The target was an (S)-ureidoglycine aminohydrolase cupin domain-containing protein from Actinomycetes.

Target sequence: MERGDGTTSSRRLLSADLLSGMPSLPPAAPGEESETLTTALTEFKGVQIGVWDIAPGVATDTEVDEVFLVLAGKGRVAFEDGSSLELRPGVLVGLVAGDRTTWSIDEPLRKVYFA

Starting minibinder sequence: QIRRTSPPKKVEIEGKRGEVTALYVVDGRLKELKRKFPPDLSRDEFVAKLQRFAKSVGEQAGMADTDFELVEDSDDRVVFRNADGDELTFRLEQ

Backbone model:
Amino acid sequence: MERGDGTTSSRRLLSADLLSGMPSLPPAAPGEESETLTTALTEFKGVQIGVWDIAPGVATDTEVDEVFLVLAGKGRVAFEDGSSLELRPGVLVGLVAGDRTTWSIDEPLRKVYFA
Amino acid sequence: QIRRTSPPKKVEIEGKRGEVTALYVVDGRLKELKRKFPPDLSRDEFVAKLQRFAKSVGEQAGMADTDFELVEDSDDRVVFRNADGDELTFRLEQ
Repeated sequence: MERGDGTTSSRRLLSADLLSGMPSLPPAAPGEESETLTTALTEFKGVQIGVWDIAPGVATDTEVDEVFLVLAGKGRVAFEDGSSLELRPGVLVGLVAGDRTTWSIDEPLRKVYFA
Repeated sequence: QIRRTSPPKKVEIEGKRGEVTALYVVDGRLKELKRKFPPDLSRDEFVAKLQRFAKSVGEQAGMADTDFELVEDSDDRVVFRNADGDELTFRLEQ
């Protein structure tokens, strides 16, 4: 039995389960931004594919061209034009390089990204 | 009781006082743990916040002991060590 010690060396199997095993990141303290963890999976035809986890709290970012699918968690991402999008499992979003975003995370959130 | 049979880990982390990024490999995967800090912290406040971040780094790197103590605070780096001898070195750009 083997060890699935969180690593696959198989070129075909990139992850056995992205829906479990989320890191326990500490929630942001008042006045501080959320901690994030990026785990690289592969590069496919020039597209970086990986997983991003963010702790509850608020974070700001300047984005790159990216598509992401929310796998777990709850929150909202807001854009400079005043619009915002609810984040929950199944939500698929396209980001454009230069987008300035504010992430408000209510439950620890995981996304798989393609950038 | 746990017996440790591997040598202590030493992790190098680079950053600025406004943002610190730990890059490391766990089980063949590159991981990036990132935290933004207020840019106007005093050195002592920043080091205290780094100690809390060091705990997160240790947890995500799979270290059994994530209680780190400050062992060096110099102009270009801050070093933490746990009881198992694992070390985290934050090399700070300045």

All structures and binding outcomes here are predictions from modelled interfaces, not measurements.

The first mutation, F53Y, was in the binder's first helix, where Phe53 lay against target Glu35. Predicted binding was essentially unchanged. Tyr53 kept the same contact, suggesting that the added hydroxyl contributed little. The starting design remained the reference, the best design so far on which each variant was built.

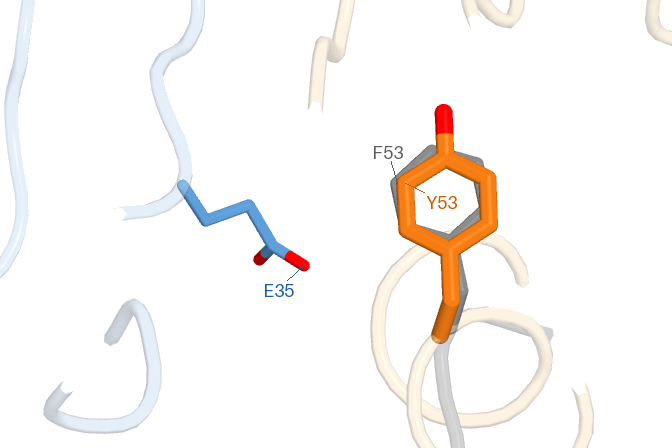
F53Y beside target Glu35, with the old side chain in gray, the new one in orange and the target in blue. The close-ups each come from a single predicted structure, whose polar contacts are dashed; the description keeps to bonds found in a majority of the models.

E32Y altered the binder's third strand, where Glu32 shared a backbone hydrogen bond with target Thr38. The variant was predicted to bind about as well as the reference and was not kept. Tyr32 preserved the bond and also leaned on Thr38, apparently to little benefit.

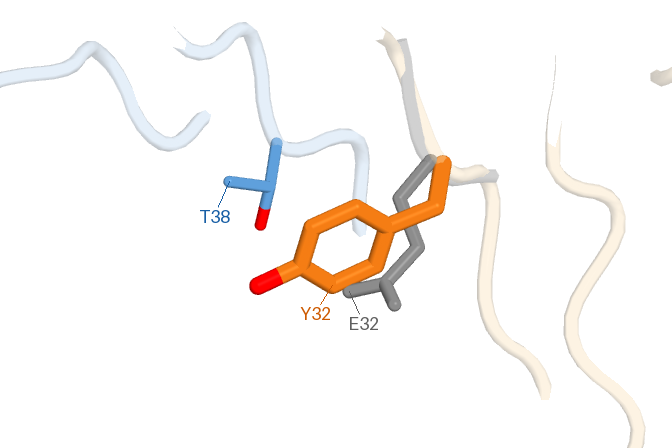
E32Y beside target Thr38.

R3L and K49L came together. Binder Arg3, in a loop, had no lasting target contact, while Lys49, in the first helix, lay against target Glu32 and formed a salt bridge with it. The pair's predicted affinity exceeded that of the reference, and both were carried forward. Leu3 stayed off the interface, Leu49 touched Glu32 without the charge pairing, and binder Lys36 gained a backbone hydrogen bond with target Glu33. The salt bridge seemed dispensable, but neither mutation could be credited alone.

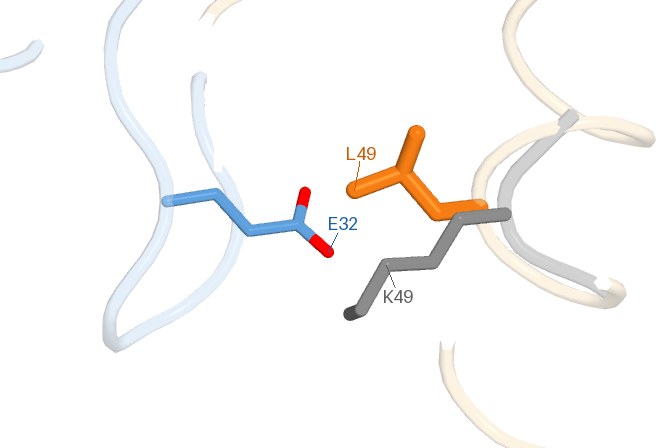
K49L beside target Glu32.

R29I replaced binder Arg29, a third-strand residue that hydrogen-bonded to the backbone of target Leu14 and rested on Leu41. Predicted binding was severely impaired, and the mutation was dropped. The variant could not be placed reliably on the target. Isoleucine lacks arginine's reach and side-chain hydrogen-bond donors, so an anchor had probably been lost.

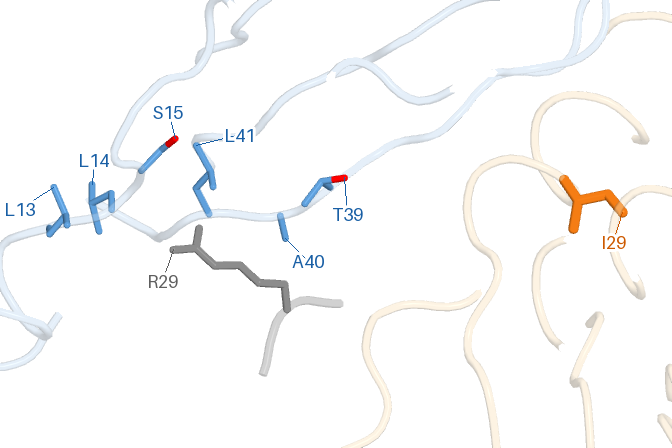
R29I overlaid on the reference pose, with target Leu13, Leu14, Ser15, Thr39, Ala40 and Leu41.

V11I enlarged Val11, in the binder's first strand, which had no persistent contact with the target. The variant was predicted to bind better and became the reference. Ile11 made no lasting contact either, so the interface contacts did not explain the gain.

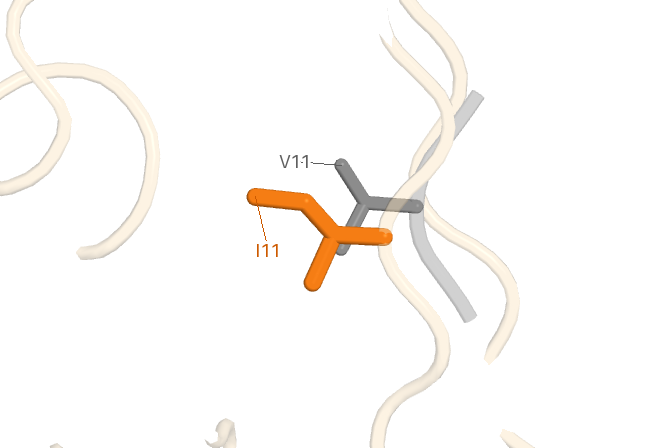
V11I, with no target residue near enough to be drawn.

E32W returned to binder Glu32 and its backbone pairing with target Thr38. Computed affinity roughly equalled that of the reference, so glutamate stayed. Trp32 kept the pairing and spread its ring over target Thr38 and Ala40. Covering more of this surface appeared to bring no advantage.

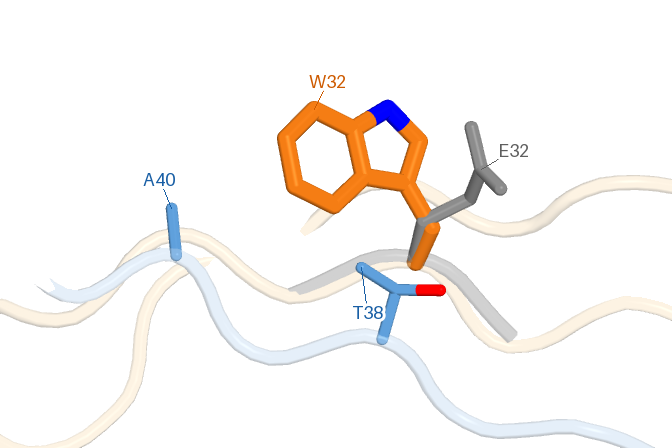
E32W beside target Thr38 and Ala40.

L33Y changed binder Leu33, which sat on the third strand against target Glu35 and Leu37. Modelled binding was strongly impaired, and leucine was retained. Tyr33 additionally reached target Leu25 and Thr36 and hydrogen-bonded to Glu35. Binder Lys31 picked up target Leu37, but binder Leu49 lost target Glu32. The larger ring may have unsettled the surrounding fit despite its extra contacts.

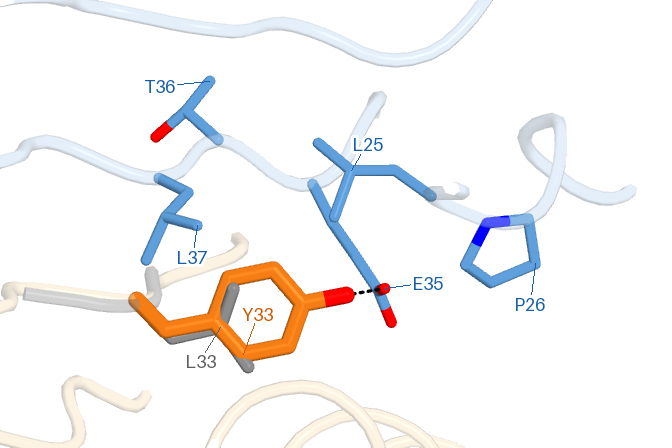
L33Y among target Leu25, Pro26, Glu35, Thr36 and Leu37.

Q60Y replaced Gln60, in the binder's first helix, where it touched target Leu25. The variant was predicted to bind far worse and was set aside. Tyr60 lay against target Pro23 and Leu25 and hydrogen-bonded to the backbone of Ser24 and Leu25, while binder Phe53 came away from target Glu35. Accommodating the ring perhaps displaced the helix.

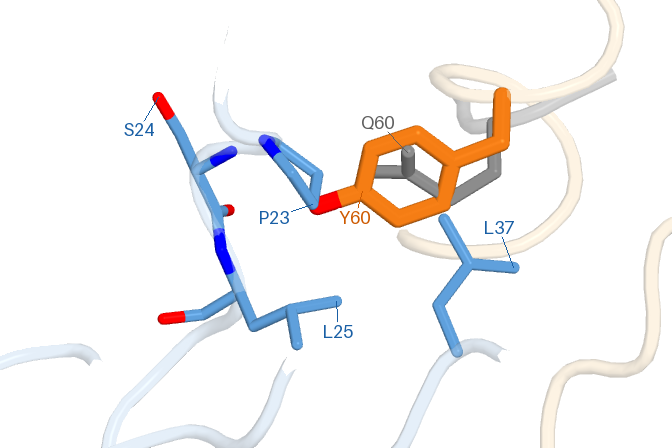
Q60Y near target Pro23, Ser24, Leu25 and Leu37.

R29L revisited binder Arg29, which in this reference hydrogen-bonded to the backbone of target Leu14 and Leu41 and lay across Thr39 and Leu41. Predicted affinity trailed that of the reference by a wide margin, so arginine stayed. No dependable bound arrangement emerged. As with isoleucine, a hydrophobic side chain seemed unable to replace arginine's polar bonds.

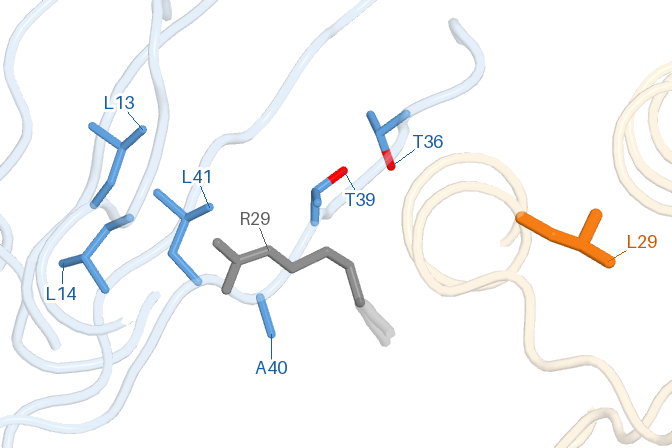
R29L overlaid on the reference pose, with target Leu13, Leu14, Thr36, Thr39, Ala40 and Leu41.

L30Y and K36I were combined on the binder's third strand. Leu30 paired through its backbone with target Ala40, while Lys36 touched target Glu33 and hydrogen-bonded to the backbone of Thr60. Predicted binding was impaired, and neither was kept. Tyr30 maintained the pairing, and Ile36 met Glu33 through both side chain and backbone but had no bond to Thr60. Binder Arg29 also traded packing against target Thr39 for Leu14. The missing Thr60 bond was a plausible cost, though the mutations were not separated.

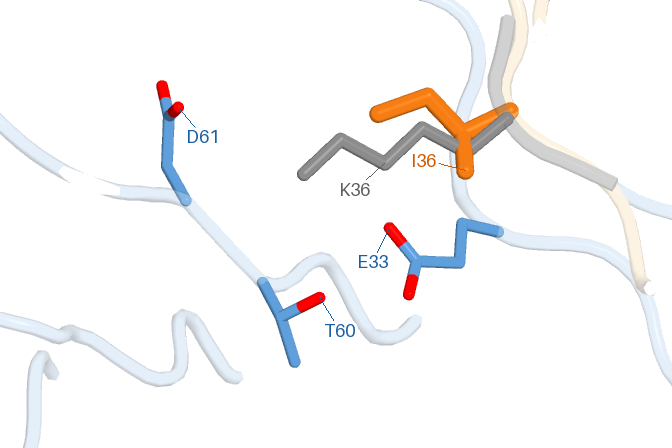
K36I near target Glu33, Thr60 and Asp61.

E32T put a strand-favoring residue in place of binder Glu32, the backbone partner of target Thr38. The variant was expected to bind about as well, and the reference stood. Thr32 made the same bond, consistent with a position that worked mainly through its backbone.

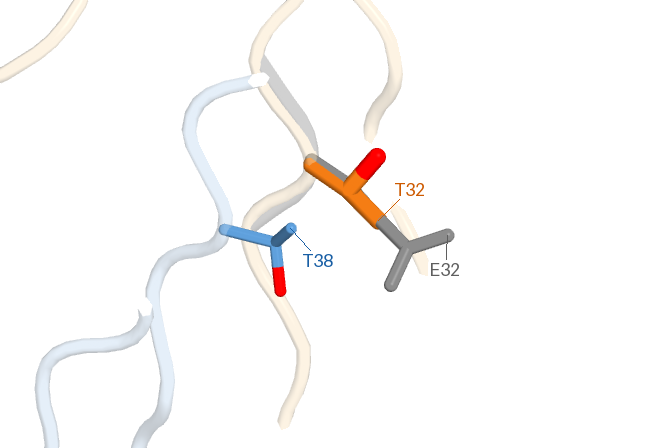
E32T beside target Thr38.

K31Y replaced binder Lys31, which rested on target Thr39 from the third strand. Modelled affinity was about level with that of the reference, and lysine stayed. Tyr31 covered target Leu37 as well as Thr39, while binder Arg29 lost its hydrogen bond to the backbone of target Leu41. The gain and loss may have cancelled.

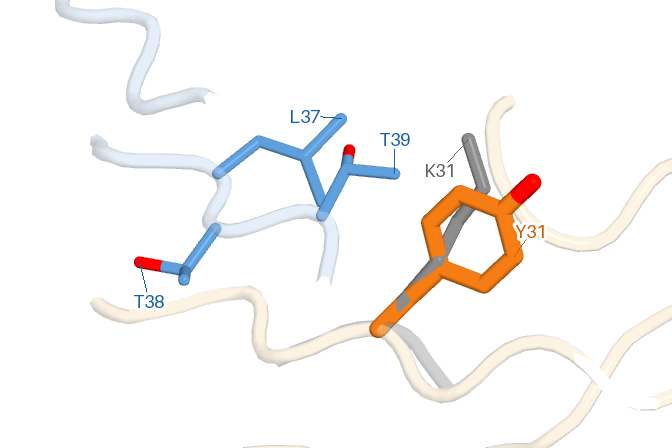
K31Y beside target Leu37, Thr38 and Thr39.

L33K introduced a charge at binder Leu33, next to target Glu35 and Leu37. Computed binding was impaired, and the mutation was discarded. Lys33 kept both contacts and formed a salt bridge with Glu35. Binder Lys31 gained target Leu37, but binder Gln60 lost target Leu25. Together with L33Y, this suggested that the site preferred a compact hydrophobic side chain to a longer one with a polar tip.

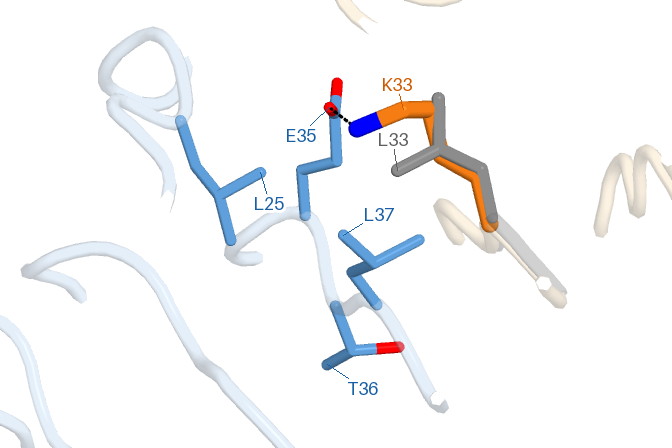
L33K among target Leu25, Glu35, Thr36 and Leu37.

E32D and F53I changed binder Glu32, paired with target Thr38, and binder Phe53, lying against target Glu35. The variant was predicted to bind much worse and was not retained. Asp32 preserved the backbone bond, whereas Ile53 had no lasting hold on the target. Loss of the ring was a likely cause, but aspartate is poorly suited to strands and could also have contributed.

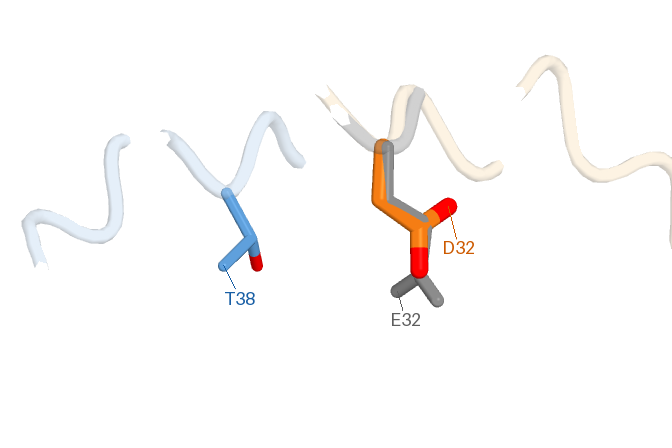
E32D beside target Thr38.

F53K exchanged the binder's Phe53 ring, which touched target Glu35, for a positive side chain. Predicted affinity fell far below that of the reference, so phenylalanine stayed. Lys53 formed a salt bridge with Glu35. Binder Lys34 gained a hydrogen bond to target Thr36 and binder Lys36 a salt bridge with target Asp61, while binder Arg29 came off target Thr39. The new polar contacts apparently could not make up for aromatic packing.

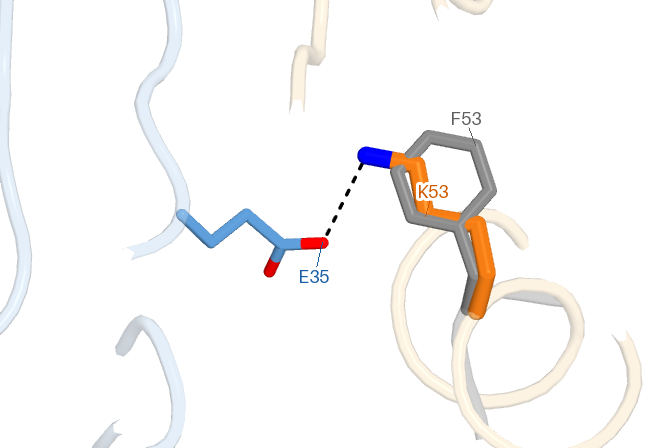
F53K beside target Glu35.

P38S lay in the loop after the binder's third strand, where Pro38 only grazed target Gly31. Predicted binding improved, and this variant became the reference. Ser38 settled against Gly31 and formed a backbone hydrogen bond with it. Binder Arg35 also gained packing against target Glu32 and hydrogen bonds to the backbone of Pro26 and Glu33. Serine has the backbone NH and flexibility that proline lacks, which probably let the loop fit more closely.

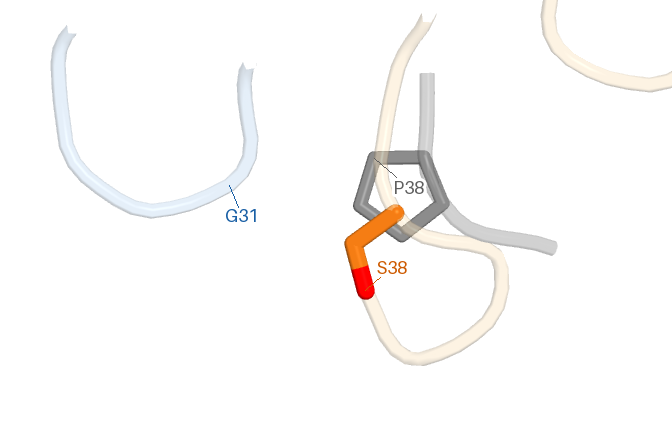
P38S beside target Gly31.

F53Y and S56A were paired in the binder's first helix. Phe53 lay against target Glu35, while Ser56 hydrogen-bonded to that glutamate and touched target Pro26. Modelled binding was greatly impaired, and both were dropped. Ala56 still touched Pro26 but lacked the hydrogen bond, and Tyr53 only brushed Glu35. Since F53Y alone had been neutral, the lost serine hydroxyl was the likelier cause, although that comparison came from an earlier reference.

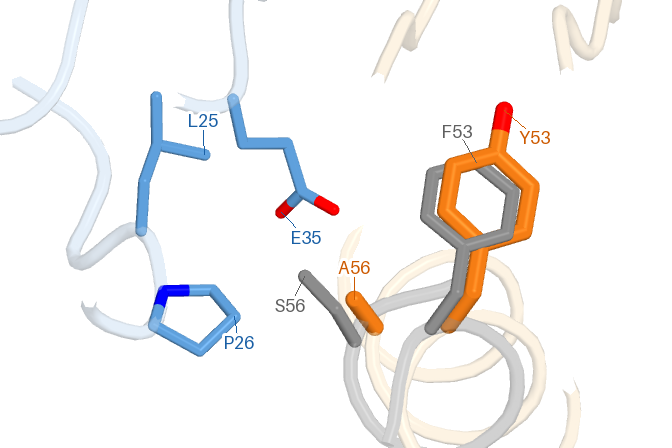
S56A and F53Y near target Leu25, Pro26 and Glu35.

R29G and L33Y both altered the binder's third strand, where Arg29 engaged target Leu14, Thr39 and Leu41, and Leu33 met target Glu35 and Leu37. The variant was predicted to bind far worse and was discarded. Gly29 scarcely reached target Ala40, Tyr33 retained only Leu37, and binder Arg35 lost its bonds to the backbone of target Pro26 and Glu33. Both positions had been sensitive to single mutations, so both changes probably contributed.

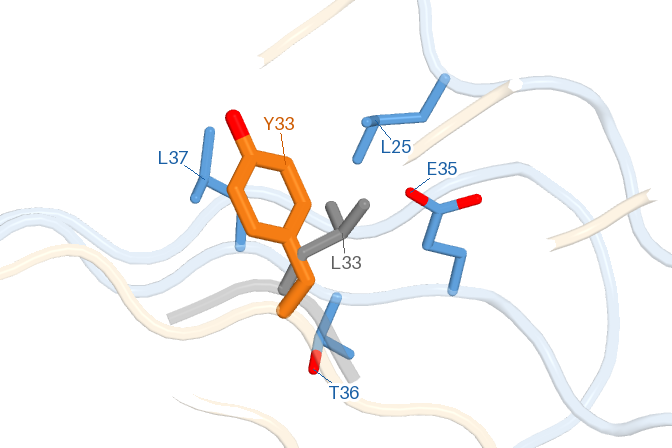
L33Y in the double variant, near target Leu25, Glu35, Thr36 and Leu37.

The best design overall carried R3L, V11I, P38S and K49L. It was predicted to bind far better than the start, with a confidently modelled interface.

Final sequence: QILRTSPPKKIEIEGKRGEVTALYVVDGRLKELKRKFSPDLSRDEFVALLQRFAKSVGEQAGMADTDFELVEDSDDRVVFRNADGDELTFRLEQ

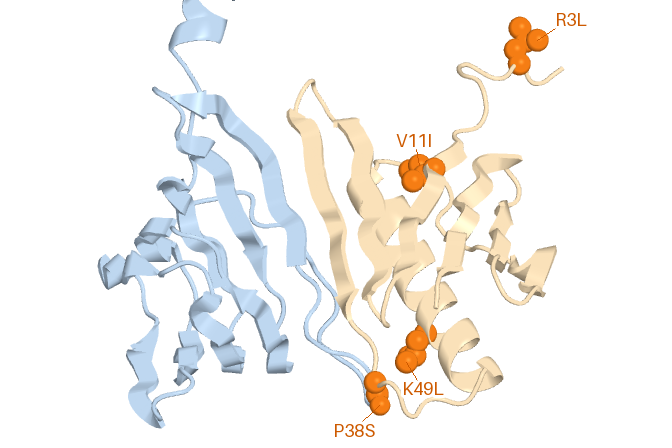
The whole final complex, with the target in pale blue, the binder in pale orange and the side chains that differ from the start as orange spheres.

The predictions favored a binder that paired a strand with the target, using the backbone of positions 30, 32, 34 and 36 against target Ala40, Thr38, Thr36 and Glu33. Serine rather than proline at binder position 38 extended this bonding to target Gly31. The preferred side chains along that strand were arginine at 29, reaching the backbone of target Leu14 and Leu41, and leucine at 33, against target Glu35 and Leu37. Binder position 31 tolerated tyrosine, and position 32 accepted tyrosine, tryptophan or threonine, all without gain.

On the binder's helix, the predictions favored an aromatic ring at 53 and probably a small hydrogen-bonding side chain at 56, both facing target Glu35, with glutamine rather than tyrosine at 60 beside target Leu25. Leucine served at 49. Binder Arg35 and Arg52 formed salt bridges with the target's acidic loop, though neither was varied. The changes to avoid were aliphatic replacements for Arg29, tyrosine at 33 or 60, and lysine at 33 or 53, where even a new salt bridge came with weaker predicted binding.